The target is a DUF4160 domain-containing protein from Bacteroidota.

Target sequence: MGKILILANYIFLIYGTDIYEKRKHIHVTYTHRGYKRACKFWLEPDITLDLNKKGDFSESELNEIKKLIVEHKEILISQLELFYSNQPVKAIRK

Starting nanobody, numbered sequentially along the chain: QVQLQESGGGLVQAGGSLRLSCAASGYTGSFDEMGWYRQAPGKEREFVAAIDSDGNTAYADSVKGRFTISRDNAKNTVYLQMNSLKPEDTAVYYCAAASVDEDDDNYWGQGTQVTVSS

Folding the sequences together gives this model.
């Protein structure tokens, strides 16, 4: 697992079990008072929600998460490249 | 504090087998993912295998069919069964563990040496 970016309570990560998935993607987790929510977005060809991995997020919350992914795309891609190259990845915290 | 301790490394003849273990202590939950990495002298660390809490696995191409990862969730322990060992498998093997609900980096073990002689 590689934690890539942390924005307040949002953790952007990739699983080691997905290291050979050719299509770039990102998992996003949110925890509040022990309640955990997680979704998955594809980063290629466009930033799109994985419809099978919406989590317990509302449509409005998913749109907010998508905006954060778009805003930080350069950081996310740079960190993912380190992970796919088997290099140590430290989460960037903002 | 969380500590990961590897065991089961050693010297083995080519074609032989070893079983690595990694036990976690000081962690009150279960990890969402555990895995194995290795580093040979003068080389970068490389991925070997990973297993998540649902039992999904992934392997590096160089070890597929020879290595098997497994876990015992009750013991917070991950295993690596290494069969048909080759001199190219010689490395320090590192255990890693992580949880999605923690903002900490991955936990790493100290490493265990595996040496495969021809």

Every structure and binding outcome described here is computed rather than measured.

## Design 1: A58P+D105G

In the starting binder, Ala58 of CDR2 rests against target Thr17, and Asp105 of CDR3 grazes target Lys90. Binding is evaluated for A58P+D105G, which is predicted to hurt it severely. No reliable complex emerges. Proline may distort the backbone beside Thr17, or glycine may loosen CDR3, but the two effects cannot be separated.

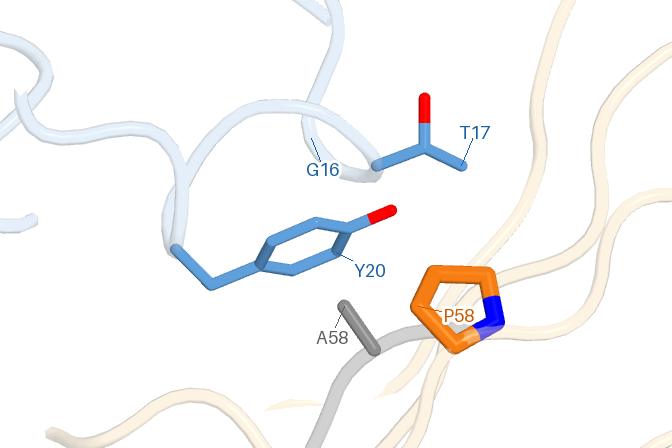
A58P is shown near target Gly16, Thr17 and Tyr20, with the old side chain gray, the new one orange and target residues blue. These views use one predicted model apiece and draw its polar contacts as dashes; a bond that most other predictions lack is treated as absent in the text.

## Design 2: D52N

Asp52 in CDR2 makes only marginal contact with target Thr17. On this prediction, D52N would make binding essentially no different, and the starting design remains the incumbent. Asparagine keeps the same light contact with a similar shape, which suggests that the negative charge contributes little.

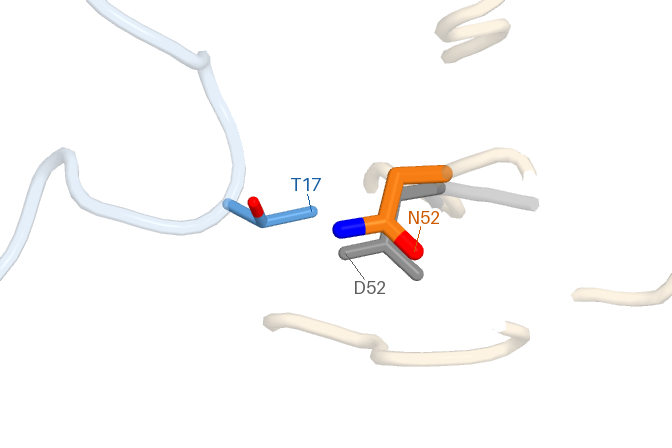
D52N is shown beside target Thr17.

## Design 3: D52Y

The same Asp52, at the edge of target Thr17, now becomes tyrosine. Carrying D52Y, the binder is predicted to be greatly impaired in binding relative to the incumbent. It cannot be placed on the target with confidence. Since neutral asparagine is tolerated, the ring's bulk is a likelier cause than the lost charge.

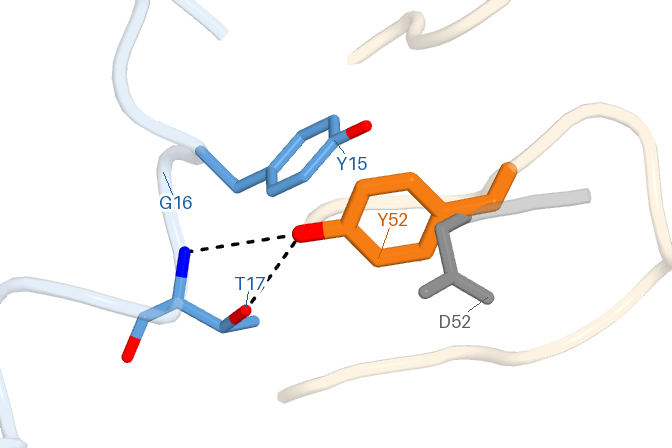
D52Y is shown with target Tyr15, Gly16 and Thr17.

## Design 4: T57A

Thr57 in CDR2 only brushes target Thr17. When evaluated, T57A helps predicted binding, and this design becomes the incumbent. Ala57 lightly touches target Thr17 and Tyr20, while framework Phe47 gains a backbone-to-backbone hydrogen bond with target Asn86. Removing the branched side chain may act indirectly, by letting the binder settle differently.

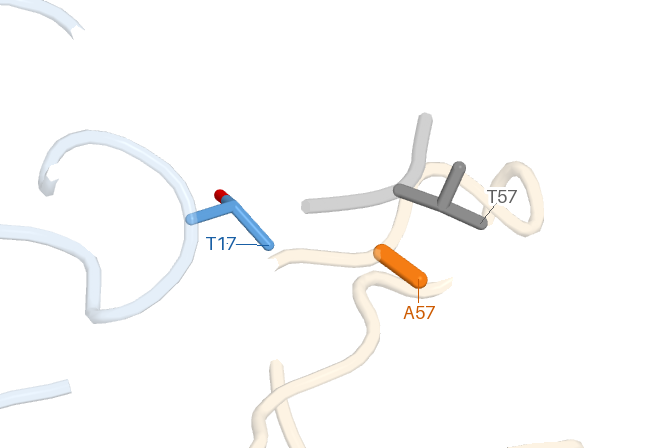
T57A is shown next to target Thr17.

## Design 5: E33T

Glu33 in CDR1 hydrogen-bonds to the backbone of target Met1, Gly16 and Thr17 and to the Thr17 side chain, while lying against Met1, Tyr15 and Gly16. On this prediction, E33T would make binding far weaker. No dependable binding mode remains, probably because threonine lacks the reach and the carboxylate needed to sustain this network.

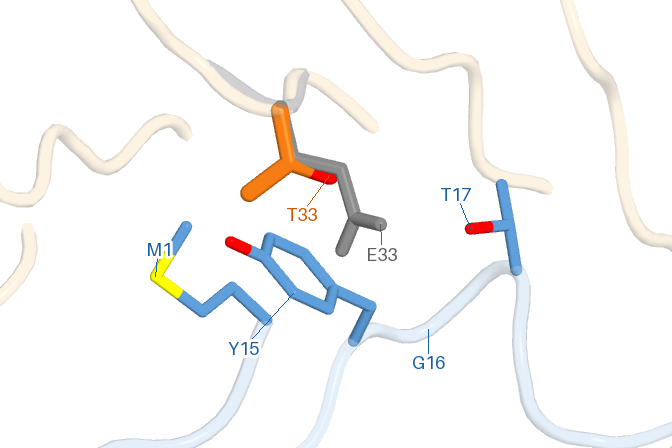
E33T is overlaid on the incumbent's pose, with target Met1, Tyr15, Gly16 and Thr17.

## Design 6: I51T

Ile51 in CDR2 scarcely reaches target Thr17. Carrying I51T, the binder is about unchanged in predicted binding, so the incumbent stays. Thr51 is just as peripheral, suggesting that the interface draws little from a hydrophobic side chain here.

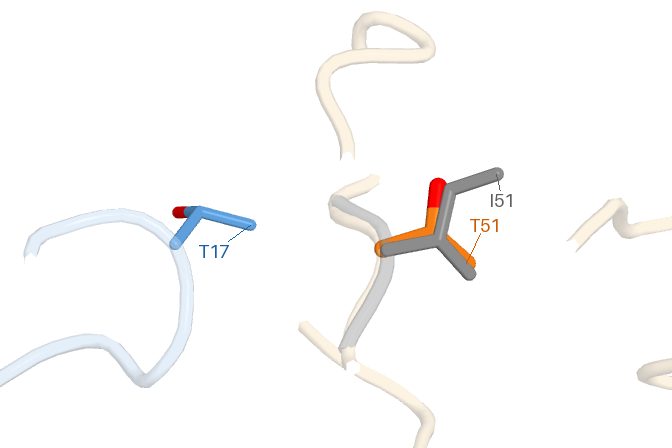
I51T is shown near target Thr17.

## Design 7: D103I+D105E

In CDR3, Asp103 holds target Arg93 through a salt bridge and a backbone hydrogen bond, while Asp105 skims target Lys90, Ala91 and Arg93. Evaluated together, D103I+D105E hurts predicted binding badly, leaving the arrangement of the complex uncertain. Isoleucine cannot pair with arginine's charge, which is a plausible cause, although the longer glutamate may also contribute.

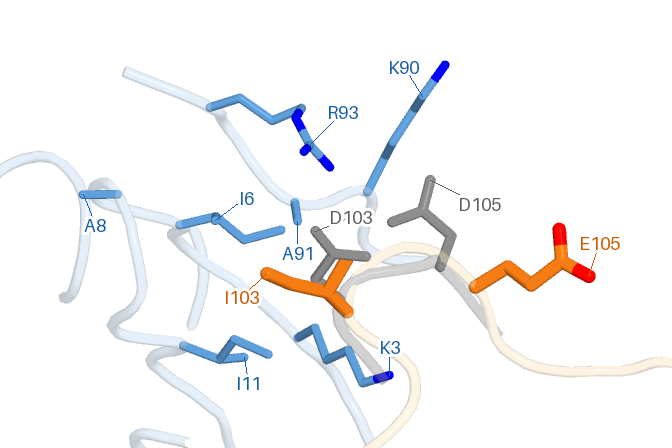
D103I+D105E is shown with target residues including Lys3, Lys90, Ala91 and Arg93.

## Design 8: S99P

Ser99 in CDR3 hydrogen-bonds through its backbone to target Lys3. The prediction is that S99P would make binding much weaker, and it yields no trustworthy complex. Proline lacks an amide hydrogen and restricts the backbone, so it may prevent the loop from taking the shape that meets Lys3.

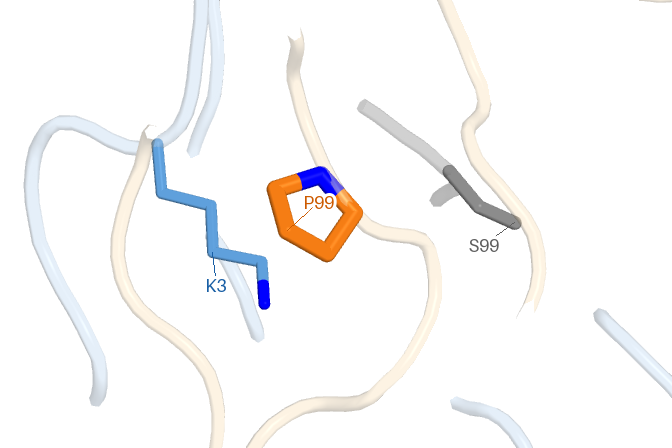
S99P is shown beside target Lys3.

## Design 9: A58F

In the incumbent, Ala58 nestles against target Thr17 and Tyr20. With A58F, the binder is expected to be severely impaired in binding. No convincing placement is found, presumably because a space that accommodates a methyl group cannot take a phenyl ring.

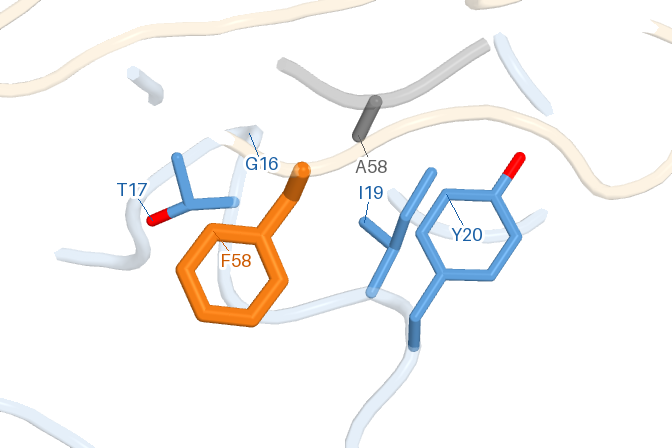
A58F is shown with target Gly16, Thr17, Ile19 and Tyr20.

## Design 10: A58G

This edit removes the Ala58 methyl group that meets target Thr17 and Tyr20. Binding is evaluated for A58G, which is predicted to help, and it joins T57A in the incumbent. Gly58 lightly contacts target Gly16, Thr17, Ile19 and Tyr20. Binder Phe47 now presses on target Gly16, though binder Trp108 loses its packing with target Pro88. Read alongside A58F, this suggests that minimal bulk lets the target loop approach more closely.

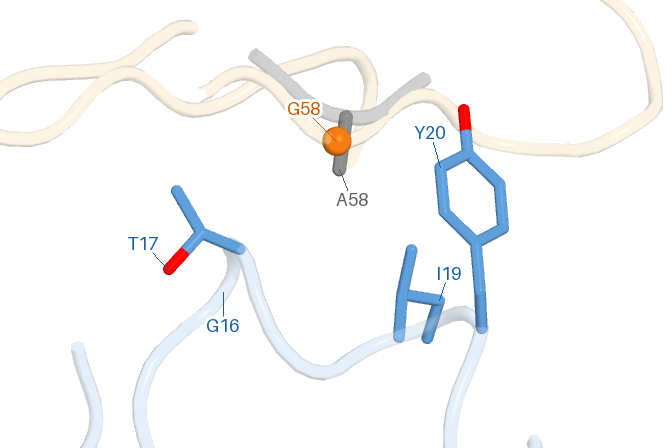
A58G is shown facing target Gly16, Thr17, Ile19 and Tyr20.

## Design 11: E33A

Binder Glu33 still hydrogen-bonds to target Met1, Gly16 and Thr17 and lies against Met1 and Tyr15. On this prediction, E33A would make binding far weaker, with no well-defined complex. As neither alanine nor threonine can substitute, the long acidic side chain appears to anchor the interface.

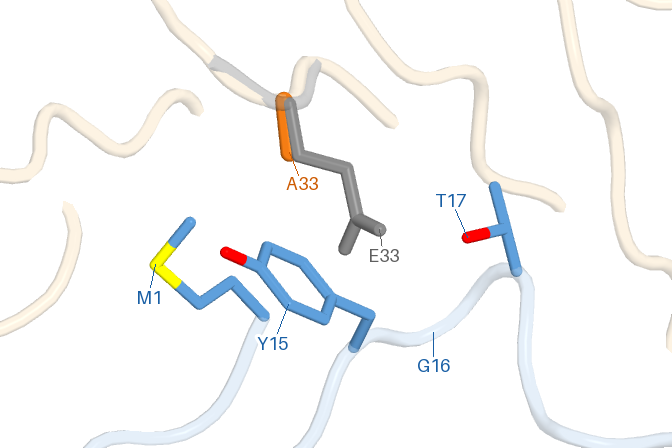
E33A is superimposed on the incumbent's pose, with target Met1, Tyr15, Gly16 and Thr17.

## Design 12: D54G

Asp54 in CDR2 has no persistent contact with the target. Carrying D54G, the binder is improved in predicted binding over the incumbent, and the edit is kept. Gly54 makes no lasting contact either, so the contacts do not explain the gain. One possibility is that glycine eases the turn of CDR2.

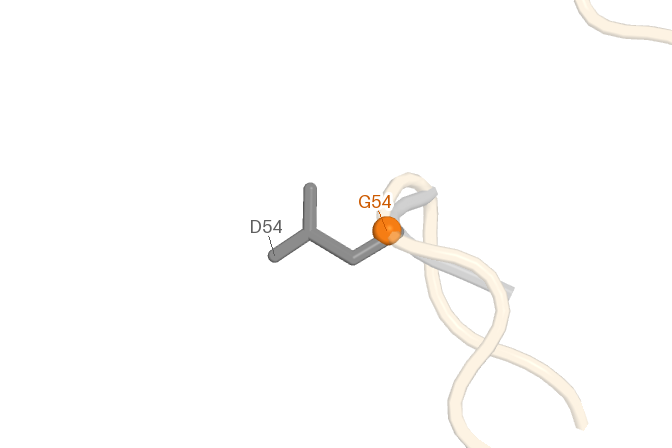
D54G is shown with no target residue near enough to draw.

## Design 13: A50S

Ala50 in CDR2 sits against target Gly16. On evaluation, A50S hurts predicted binding and is not retained. Ser50 hydrogen-bonds to the backbone of target Thr17. Binder Asp32 gains packing with target Met1, and binder Tyr37 and Arg45 gain contacts with target Asn86. However, Tyr37 leaves target Pro88, and binder Phe47 loses its packing and backbone bond with Asn86. The new interactions apparently do not repay this disturbance of the framework contacts.

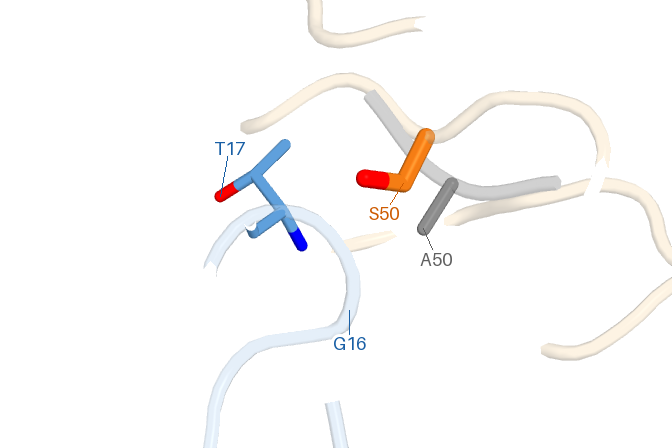
A50S is shown with target Gly16 and Thr17.

## Design 14: D104Q

Asp104 in CDR3 uses its backbone to hydrogen-bond to target Lys3. As modelled, D104Q would leave binding much the same, and the incumbent stands. Gln104 preserves that bond, and binder Val100 adds a backbone hydrogen bond to target Thr29. The tolerance probably reflects a contact that needs only the main chain.

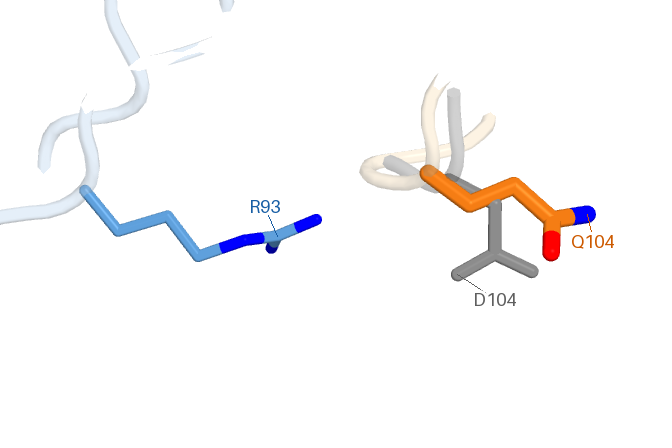
D104Q is shown near target Arg93.

## Design 15: D32G

Asp32 in CDR1 forms a salt bridge with target Lys36. Carrying D32G, the binder is predicted to bind far more weakly than the incumbent, and its position on the target becomes uncertain. Glycine removes the charge pair and may also loosen the backbone that positions neighbouring Glu33.

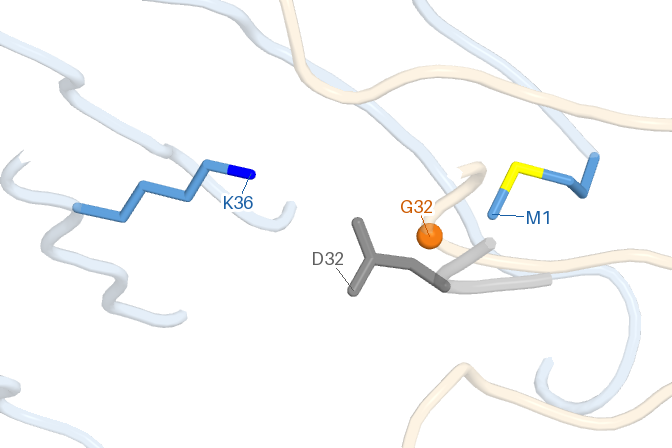
D32G is shown with target Met1 and Lys36.

## Design 16: N56R+A98L

Asn56 in CDR2 grazes target Thr17, and Ala98 in CDR3 rests on target Met1. Binding is evaluated for N56R+A98L, which is predicted to help, and both edits enter the incumbent.

Arg56 lies along target Thr17, hydrogen-bonds to its backbone and side chain, and forms a salt bridge with target Asp18. Leu98 packs against target Gly2, Lys3 and Tyr15. Binder Tyr37 replaces Glu33 in bonding to the target's Met1 backbone, and Glu33 regains packing with target Gly16, while binder Val100 loses packing with target Met1 and Tyr15. Charge pairing and fuller hydrophobic packing are both plausible benefits, but neither edit is tested alone.

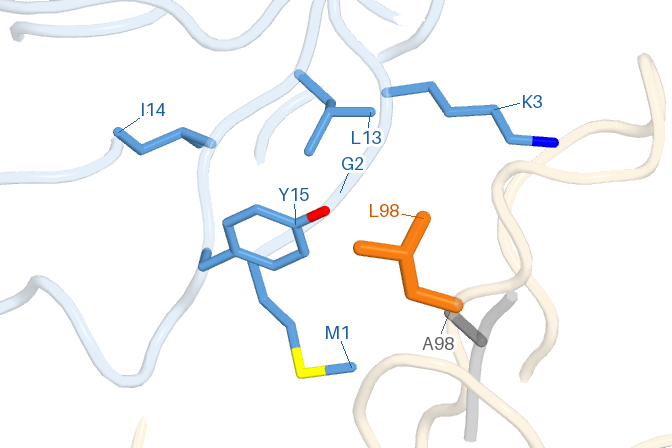
A98L is shown among target Met1, Gly2, Lys3, Leu13, Ile14 and Tyr15.

## The resulting interface

The best design overall carries D54G+N56R+T57A+A58G+A98L. Its interface is modelled with confidence, and its predicted binding is far better than that of the starting nanobody.

Final sequence: QVQLQESGGGLVQAGGSLRLSCAASGYTGSFDEMGWYRQAPGKEREFVAAIDSGGRAGYADSVKGRFTISRDNAKNTVYLQMNSLKPEDTAVYYCAALSVDEDDDNYWGQGTQVTVSS

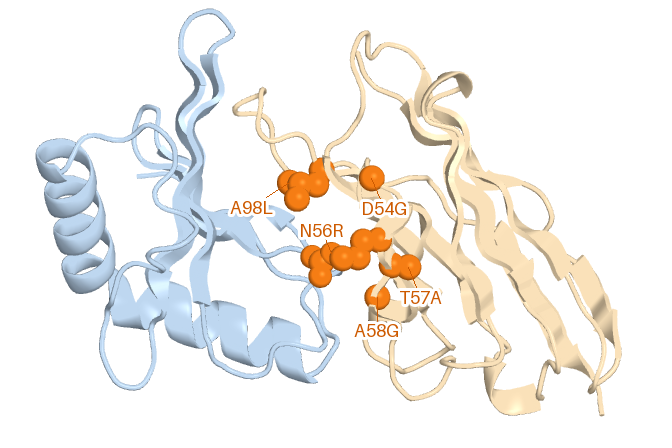
The whole final complex is shown with the target pale blue, the binder pale orange and the changed side chains as orange spheres.

The predictions favor a binder that grips the target's N-terminus and its loop from Tyr15 to Tyr20. Binder Glu33 is central, supplying a long side chain that accepts hydrogen bonds from this loop. Small residues suit nearby CDR2 positions, namely Ala50, Ala57 and Gly58, with Gly54 favored away from the contact. Longer side chains are favored, as a pair, at Arg56, which reaches target Asp18, and Leu98, which meets target Tyr15.

The target's basic residues appear to want acidic partners: binder Asp32 and Asp101 for Lys36, and Asp103 or Asp105 for Arg93, with Asp105 supplying that salt bridge in the final model. Target Lys3 is held largely by the CDR3 backbone. Framework Tyr37, Arg45, Phe47 and Trp108 cover target Asn86 and Pro88 in the final model, although no edit tests them directly.

The predictions argue against shortening Glu33, removing the Asp32 side chain, placing aromatic bulk at 52 or 58, and introducing serine at 50 or proline at 99.